# Nanobody variants against a Bacillales post-transcriptional regulator

Target, a post-transcriptional regulator from Bacillales (possibly one domain): MDMEGMSTAQLDENIQMMCNSKAEEFRLIGYENVTGKDIWNCVGSRYDKEGEPSLHKLVNDILSLKVTAFMNFMTISAYKGSTFD

Starting nanobody, numbered sequentially along the chain: EVQLVESGGGLVQPGGSLRLSCAASGFSFHSPDMSWVRQAPGKGLEWVATIDSWRGTIDYVDSVQGRFTISRDNAKKSLYLQMNSLRAEDTAVYYCARSYNHDSPKSYNRDKRGQGTLVTVSS

A model of the two together, with the target as the first chain:
């Protein structure tokens, strides 16, 4: 199933579980407060220019995410984000 | 290229209803949280509602709670806002927006916003 096979407002439960597992990996090496949603936001942001990923690309991107790339994303997002009033 | 195109605005009497749509292209629609924001004439942007990409969790500004319903359809790459019991103070240009920022459910990515769709509520 690729990303276009998901037709609801909710992320596929299997993808959620993979993101949660990656977050646990990062927590175990000392990066407290990392959630599966944080992983999902990081991985998903890559597709702004690449377009919709295939399922196997998405799975690979989650499994191969390096903690240094994740932490860089978190830093850049905090710097560039805006809050609504 | 990232594009967000809002539609469905118009002139409506108080108490009426409108359904706004936002068509998205040029990015993976599944990935970001999606929000509606509005800008009344002469005022700044106000957050209206958010639906997250993770579990579909929804949040609304207090003034529209119970009257507006946000929804998303990831297969159609579309975001919706059903607005019921409209009031004069709902008059604004409505925009859809995306966010990858997890510091707040009310945050948004400043780099892209559509042209908006005008909602006028007038007796």

Every structure and effect described here came from prediction, not measurement.

## CDR2 and CDR1 around target W40

The first candidate combined S53->Y and D103->W. Binder S53 had hydrogen-bonded to target W40, while D103 in CDR3 had no steady partner. Following these swaps, the binder was predicted to bind less tightly than the start, which remained the reference. No reliable pose emerged. Tyrosine may have crowded target W40, but neither swap could be blamed alone.

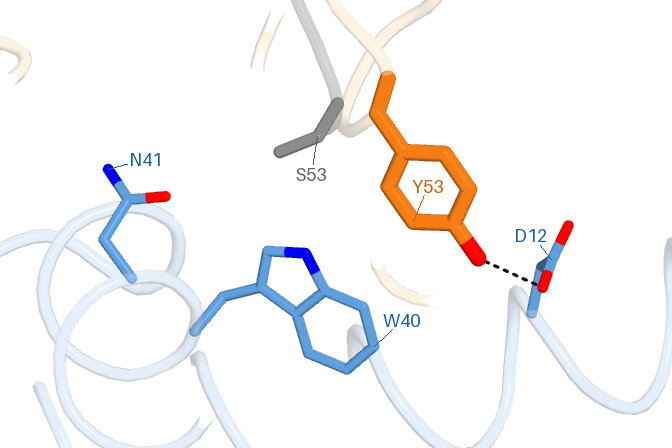
S53->Y near target D12, W40 and N41, with the old side chain gray, the new one orange and target residues blue. Throughout, dashed lines are the polar contacts of just the one model drawn; the description keeps to bonds found in a majority of the models.

Next came S53->D with R55->L, replacing the same serine and an arginine that only grazed target Q10 and Q16. The pair weakened predicted binding. The binder could not be placed with confidence, so no contacts explained the loss, though partly burying a charge beside target W40 could have been costly.

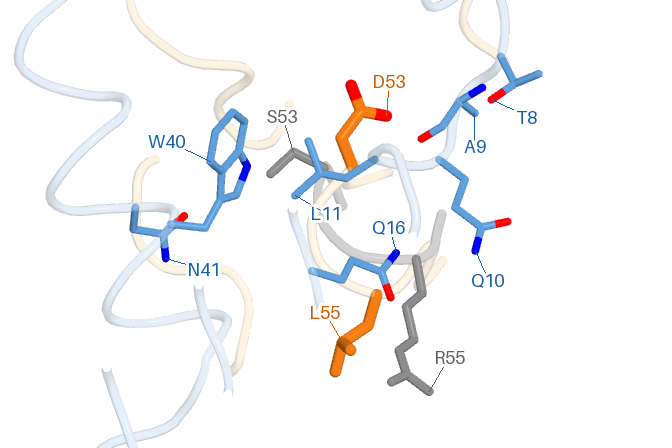
S53->D and R55->L with target Q10, Q16, W40 and N41.

H30->R changed a CDR1 histidine that lay against target M3 and M6 and hydrogen-bonded to the M3 backbone and to E52. According to the prediction, this variant bound better than the start, and it became the reference. R30 rested against target W40 and E52 and formed a salt bridge with the latter. Elsewhere, binder I51 met target A9, and binder R110 gained hydrogen bonds to the target backbone at Y79 and K80. Arginine's longer reach and dependable positive charge probably suited the nearby glutamate.

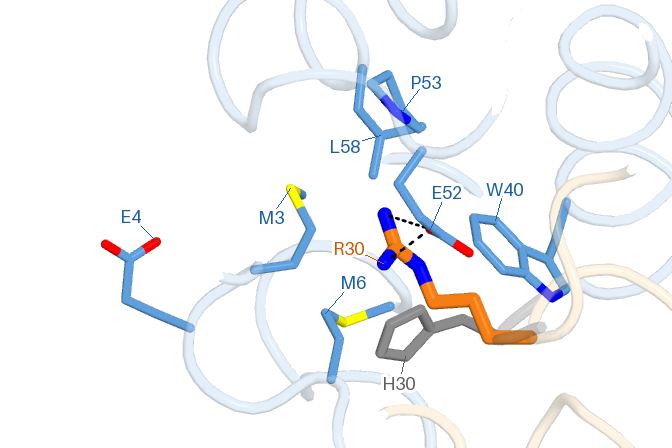
H30->R with target M3, M6, W40 and E52.

## The CDR3 tyrosines

Y100->N replaced a ring that sat against target N41, S45 and F73 and hydrogen-bonded to D48. With this swap, the binder's engagement was expected to be impaired. N100 found no steady partner, the pose shifted, and contacts with target A9, D38 and F84 were lost elsewhere. Asparagine can form hydrogen bonds, but it probably lacked the length and flat surface to cover this patch.

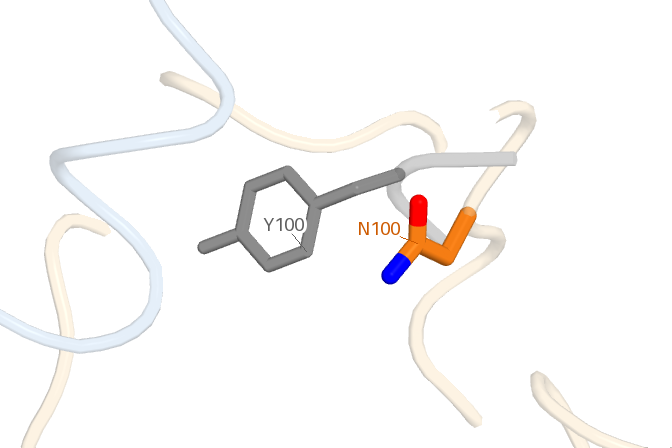
Close-up of Y100->N on the binder.

Y108->L altered a residue that lay against target S82 and F84 and shared a backbone hydrogen bond with S82. Following the swap, modelled binding was less tight. L108 only brushed target S82, and other binder residues lost contacts with target F84 and D38, although binder R55 gained one with target Q16. The ring may have supported CDR3 against the target's tail in a way branched leucine could not.

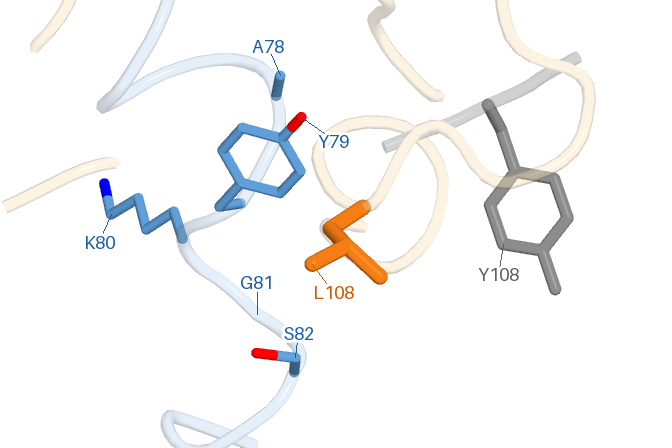
Y108->L beside target residues A78 through S82.

## CDR1 near target E52

S28->T added a methyl group to a serine that touched target Y47 and hydrogen-bonded to E52. The swap weakened predicted binding. With no trustworthy pose, the cause stayed unclear. Threonine branches right beside the backbone, so its shape may have mattered more than its added size.

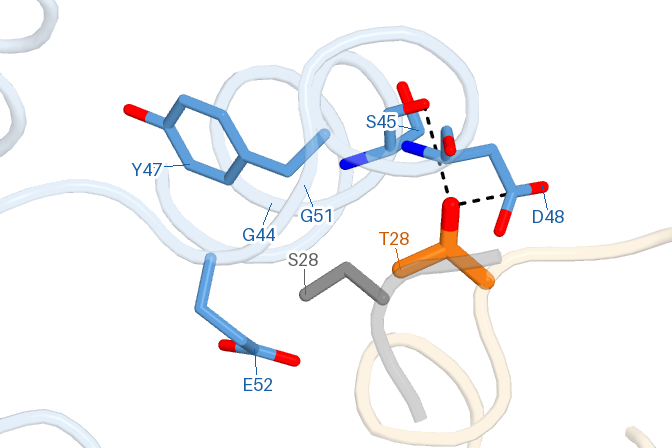
S28->T with target Y47, D48 and E52.

R30->G removed the side chain that lay against target W40 and paired with E52. According to the prediction, this variant bound far worse than the reference, and its placement was uncertain. Glycine offers neither charge nor side-chain packing, and it probably loosened CDR1 as well.

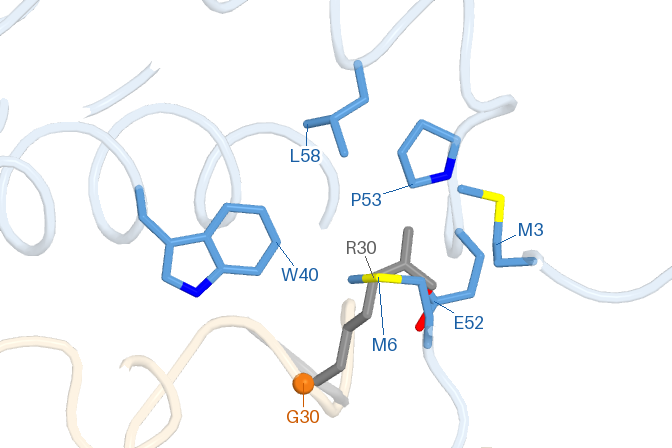
R30->G with target M6, W40 and E52.

## Aromatic positions across the three loops

W54->S cut back a CDR2 residue nestled among target L11, Q16, C19, N20, G36, K37 and W40, with its backbone hydrogen-bonded to L11 and Q16. With serine there, engagement was expected to be severely impaired. No dependable pose was found. Such a small side chain would presumably have left the pocket mostly empty.

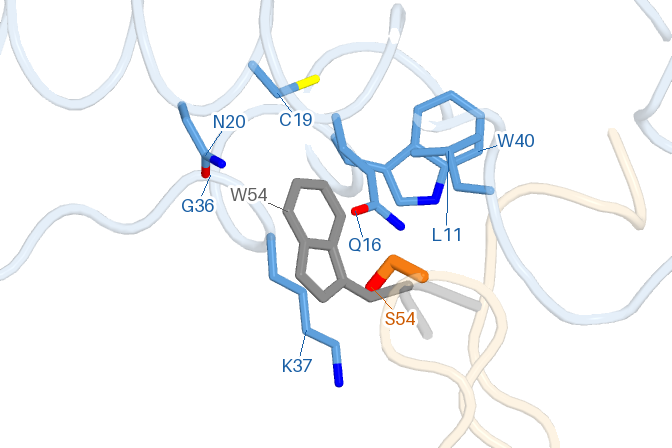
W54->S among target L11, Q16, C19, K37 and W40.

Another candidate paired Y100->N with S107->T. The tyrosine had contacted target N41, S45, D48 and F73, whereas the serine only skimmed target S82, T83 and F84. Following both swaps, the binder was predicted to hold less tightly, and its pose was unresolved. Y100->N had already been unfavorable alone, so the missing ring was a plausible cause.

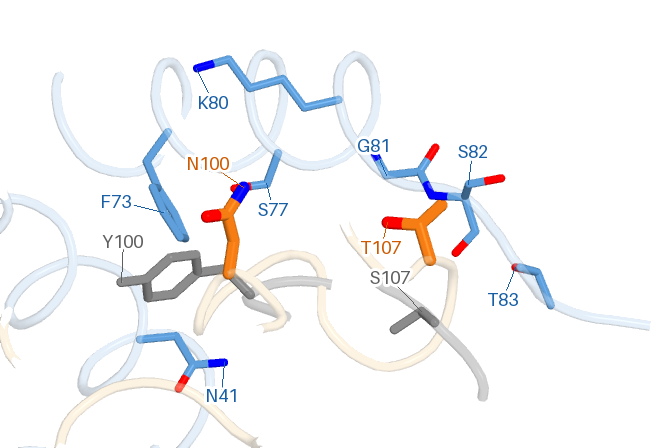
Y100->N and S107->T with target N41, F73, S82 and T83.

S28->F and R110->F came together. Binder S28 had contacted target Y47 and E52, while binder R110 touched target S82 and hydrogen-bonded to the backbone of Y79 and K80. The pair strengthened predicted binding and joined R30 in the new reference.

F28 spread across target W40, Y47, E52 and P53, and F110 settled against target F84. Binder R30 gave up its packing against target E52 and hydrogen-bonded to the target backbone at T8 and A9, while binder I51 and R72 lost touch with A9. Covering aromatic target surface probably outweighed the lost polar bonds, though neither phenylalanine was tested alone.

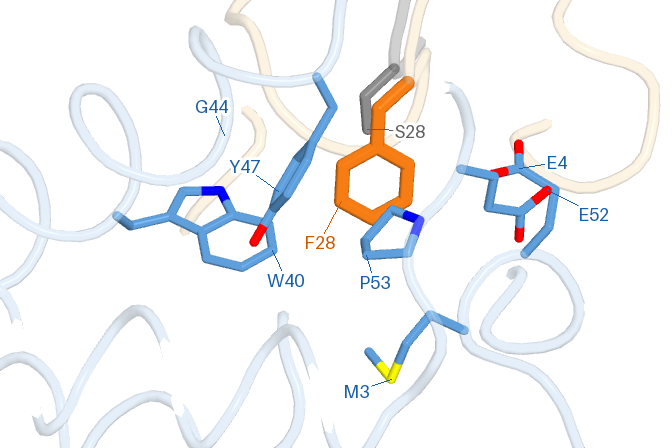
S28->F with target W40, Y47, E52 and P53.

W54->N put a small amide in place of the tryptophan filling the pocket between target L11, C19 and W40. According to the prediction, this variant bound far worse than the reference. N54 kept only a glancing contact with target Q16. The pose shifted, and binder R30 traded its bonds to the target backbone for a salt bridge with D12. Asparagine was probably too small and polar to replace the ring.

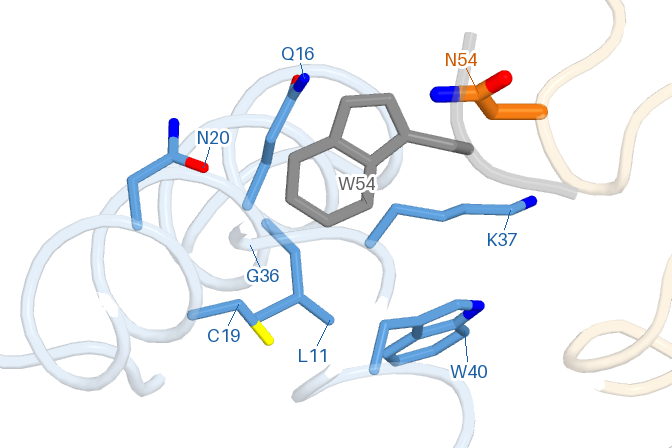
W54->N among target L11, Q16, C19 and W40.

N109->Y changed a CDR3 residue that rested on target G81. With this swap, engagement was expected to be roughly preserved, so the reference kept asparagine. Y109 lay against target A78 and K80 instead, apparently exchanging one modest surface contact for another.

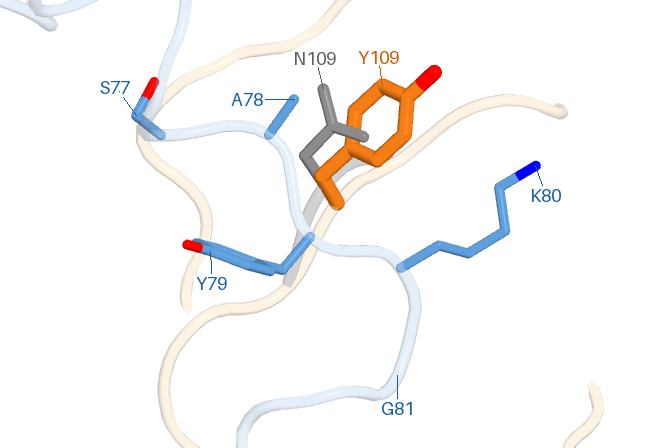
N109->Y with target A78, K80 and G81.

## The target surface from K37 to D48

S53->R placed a long, charged side chain where serine had hydrogen-bonded to target W40. Following this swap, the binder was predicted to bind far less tightly. R53 touched target W40, hydrogen-bonded to N41 and formed a salt bridge with D48, but did so in a different pose. Arginine probably could not fit the original arrangement, so its attractive local contacts came at the expense of the wider interface.

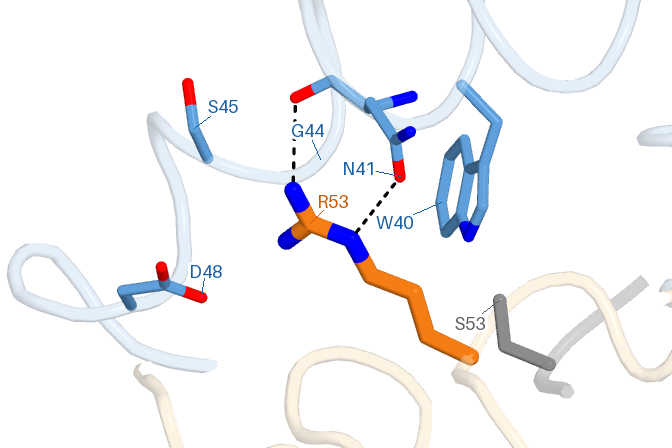
S53->R with target W40, N41 and D48.

F27->R and D33->Q both changed CDR1. F27 had lightly touched target D48, and D33 had formed a salt bridge with target K37. Together the swaps greatly weakened predicted binding and left no credible pose. Neutralizing the aspartate may have hurt, as may losing a ring that often supports this loop, but the effects could not be separated.

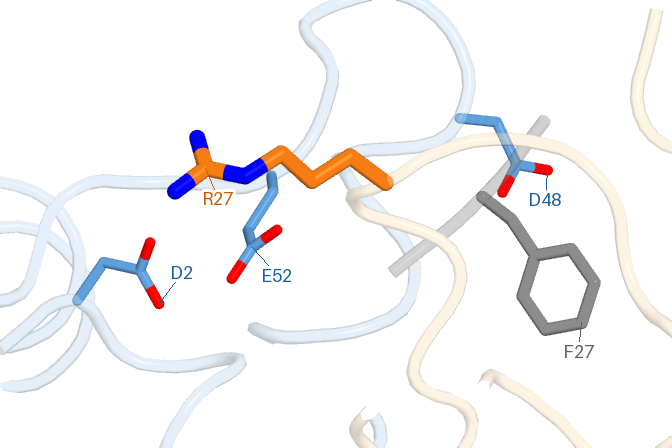
F27->R with target D2, D48 and E52.

Y100->I replaced the tyrosine lying along target N41, S45 and F73, whose backbone also hydrogen-bonded to N41. According to the prediction, this variant bound worse than the reference. In a shifted pose, I100 merely grazed target K80, and binder R30 lost its bonds to target T8 and A9. Taken with the asparagine result, this suggested that the site needed tyrosine's shape and reach, beyond simple polarity or hydrophobicity.

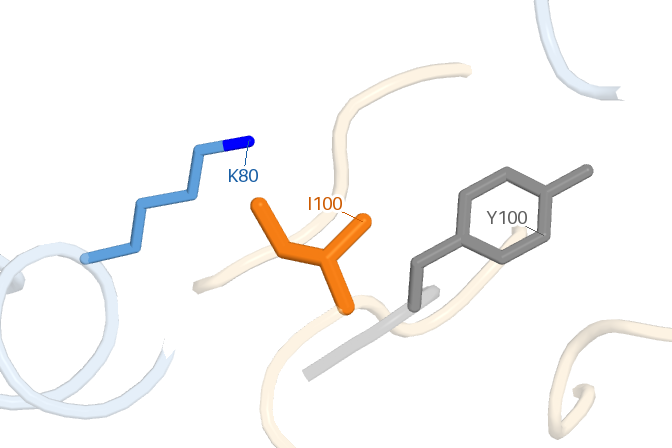
Y100->I with target K80.

W54->I was combined with G56->N. The tryptophan had occupied its pocket beside target K37, and the glycine had shared a backbone hydrogen bond with target A9. With both swaps, engagement was expected to be badly impaired. The pose moved, I54 retained only contact with target W40 and the bond to Q16, and N56 had no stable partner. An underfilled pocket was a likely cause, though losing glycine may also have strained the turn.

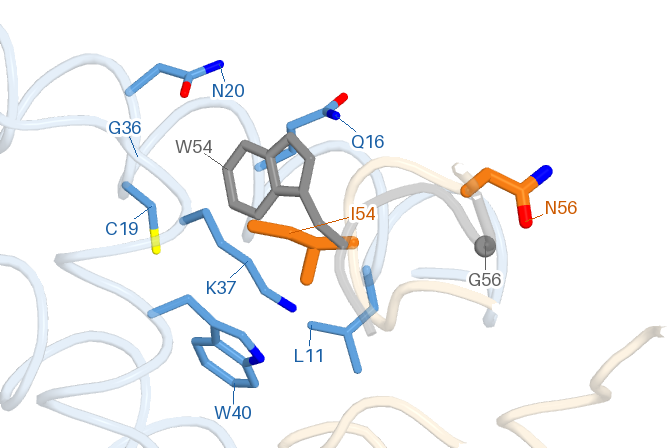
W54->I and G56->N with target L11, Q16, K37 and W40.

H102->D introduced a negative charge where the CDR3 histidine had scarcely reached target K37. Following this swap, the binder was predicted to bind more tightly, and it became the reference. D102 formed a salt bridge with target K37, joining binder D33 and D52 around that lysine. This attraction apparently outweighed repulsion from nearby target D38. Binder Y95 and Y100 also gained contacts with target F84 and G44, respectively.

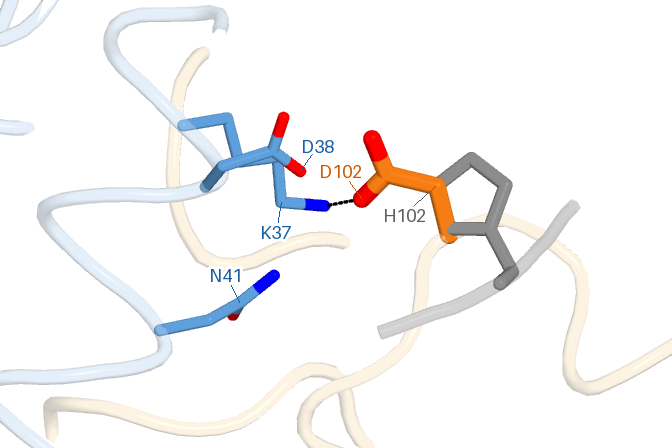
H102->D with target K37, D38 and N41.

W54->F put a smaller aromatic ring where tryptophan touched target L11, Q16, C19, G36, K37 and W40. The swap sharply weakened predicted binding. F54 still reached most of the pocket, but lost both the packing and the backbone hydrogen bond with target L11. Binder V2 and F27 also lost contact with target D48. Tryptophan's full double ring was probably needed to seat CDR2.

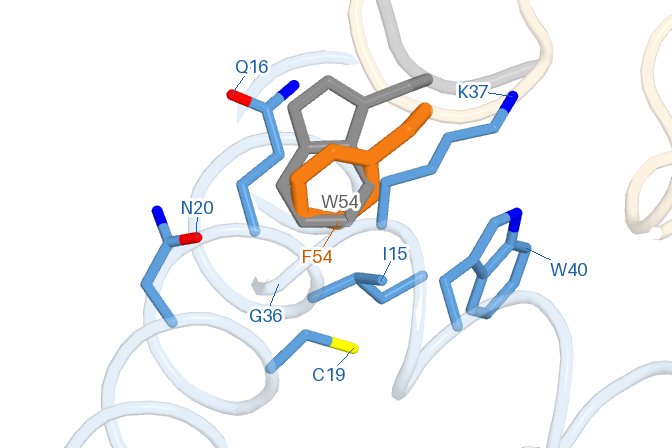
W54->F among target Q16, C19, N20, K37 and W40.

## The whole interface

The best design carried S28->F, H30->R, H102->D and R110->F. It was predicted to bind far better than the start, with a confidently modelled interface.

Its sequence: EVQLVESGGGLVQPGGSLRLSCAASGFFFRSPDMSWVRQAPGKGLEWVATIDSWRGTIDYVDSVQGRFTISRDNAKKSLYLQMNSLRAEDTAVYYCARSYNDDSPKSYNFDKRGQGTLVTVSS

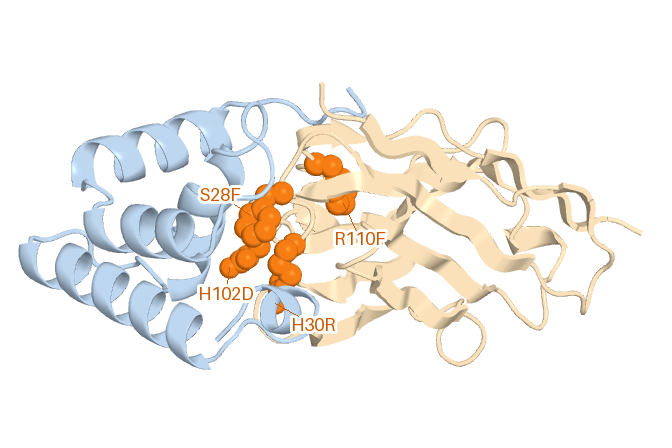
The final complex, with the target pale blue, the binder pale orange and side chains that differ from the start as orange spheres.

Above all, the predictions favored tryptophan at binder position 54, filling the pocket lined by target L11, Q16, C19 and W40. They also favored a small serine at 53 beside target W40, arginine at 30 reaching the target backbone around T8, and aspartates at 33, 52 and 102 around target K37. Of those aspartates, only D102 was tested by a single swap.

Aromatic side chains were preferred elsewhere on the binder: tyrosine at 100 against target N41, S45 and F73, tyrosine at 108 near target S82, and, as a pair, phenylalanines at 28 and 110 against target Y47 and F84, respectively. Binder position 109 accepted either asparagine or tyrosine. The predictions argued against shrinking binder W54 even to phenylalanine, enlarging S53, placing glycine at 30 or threonine at 28, and removing the rings at 100 or 108.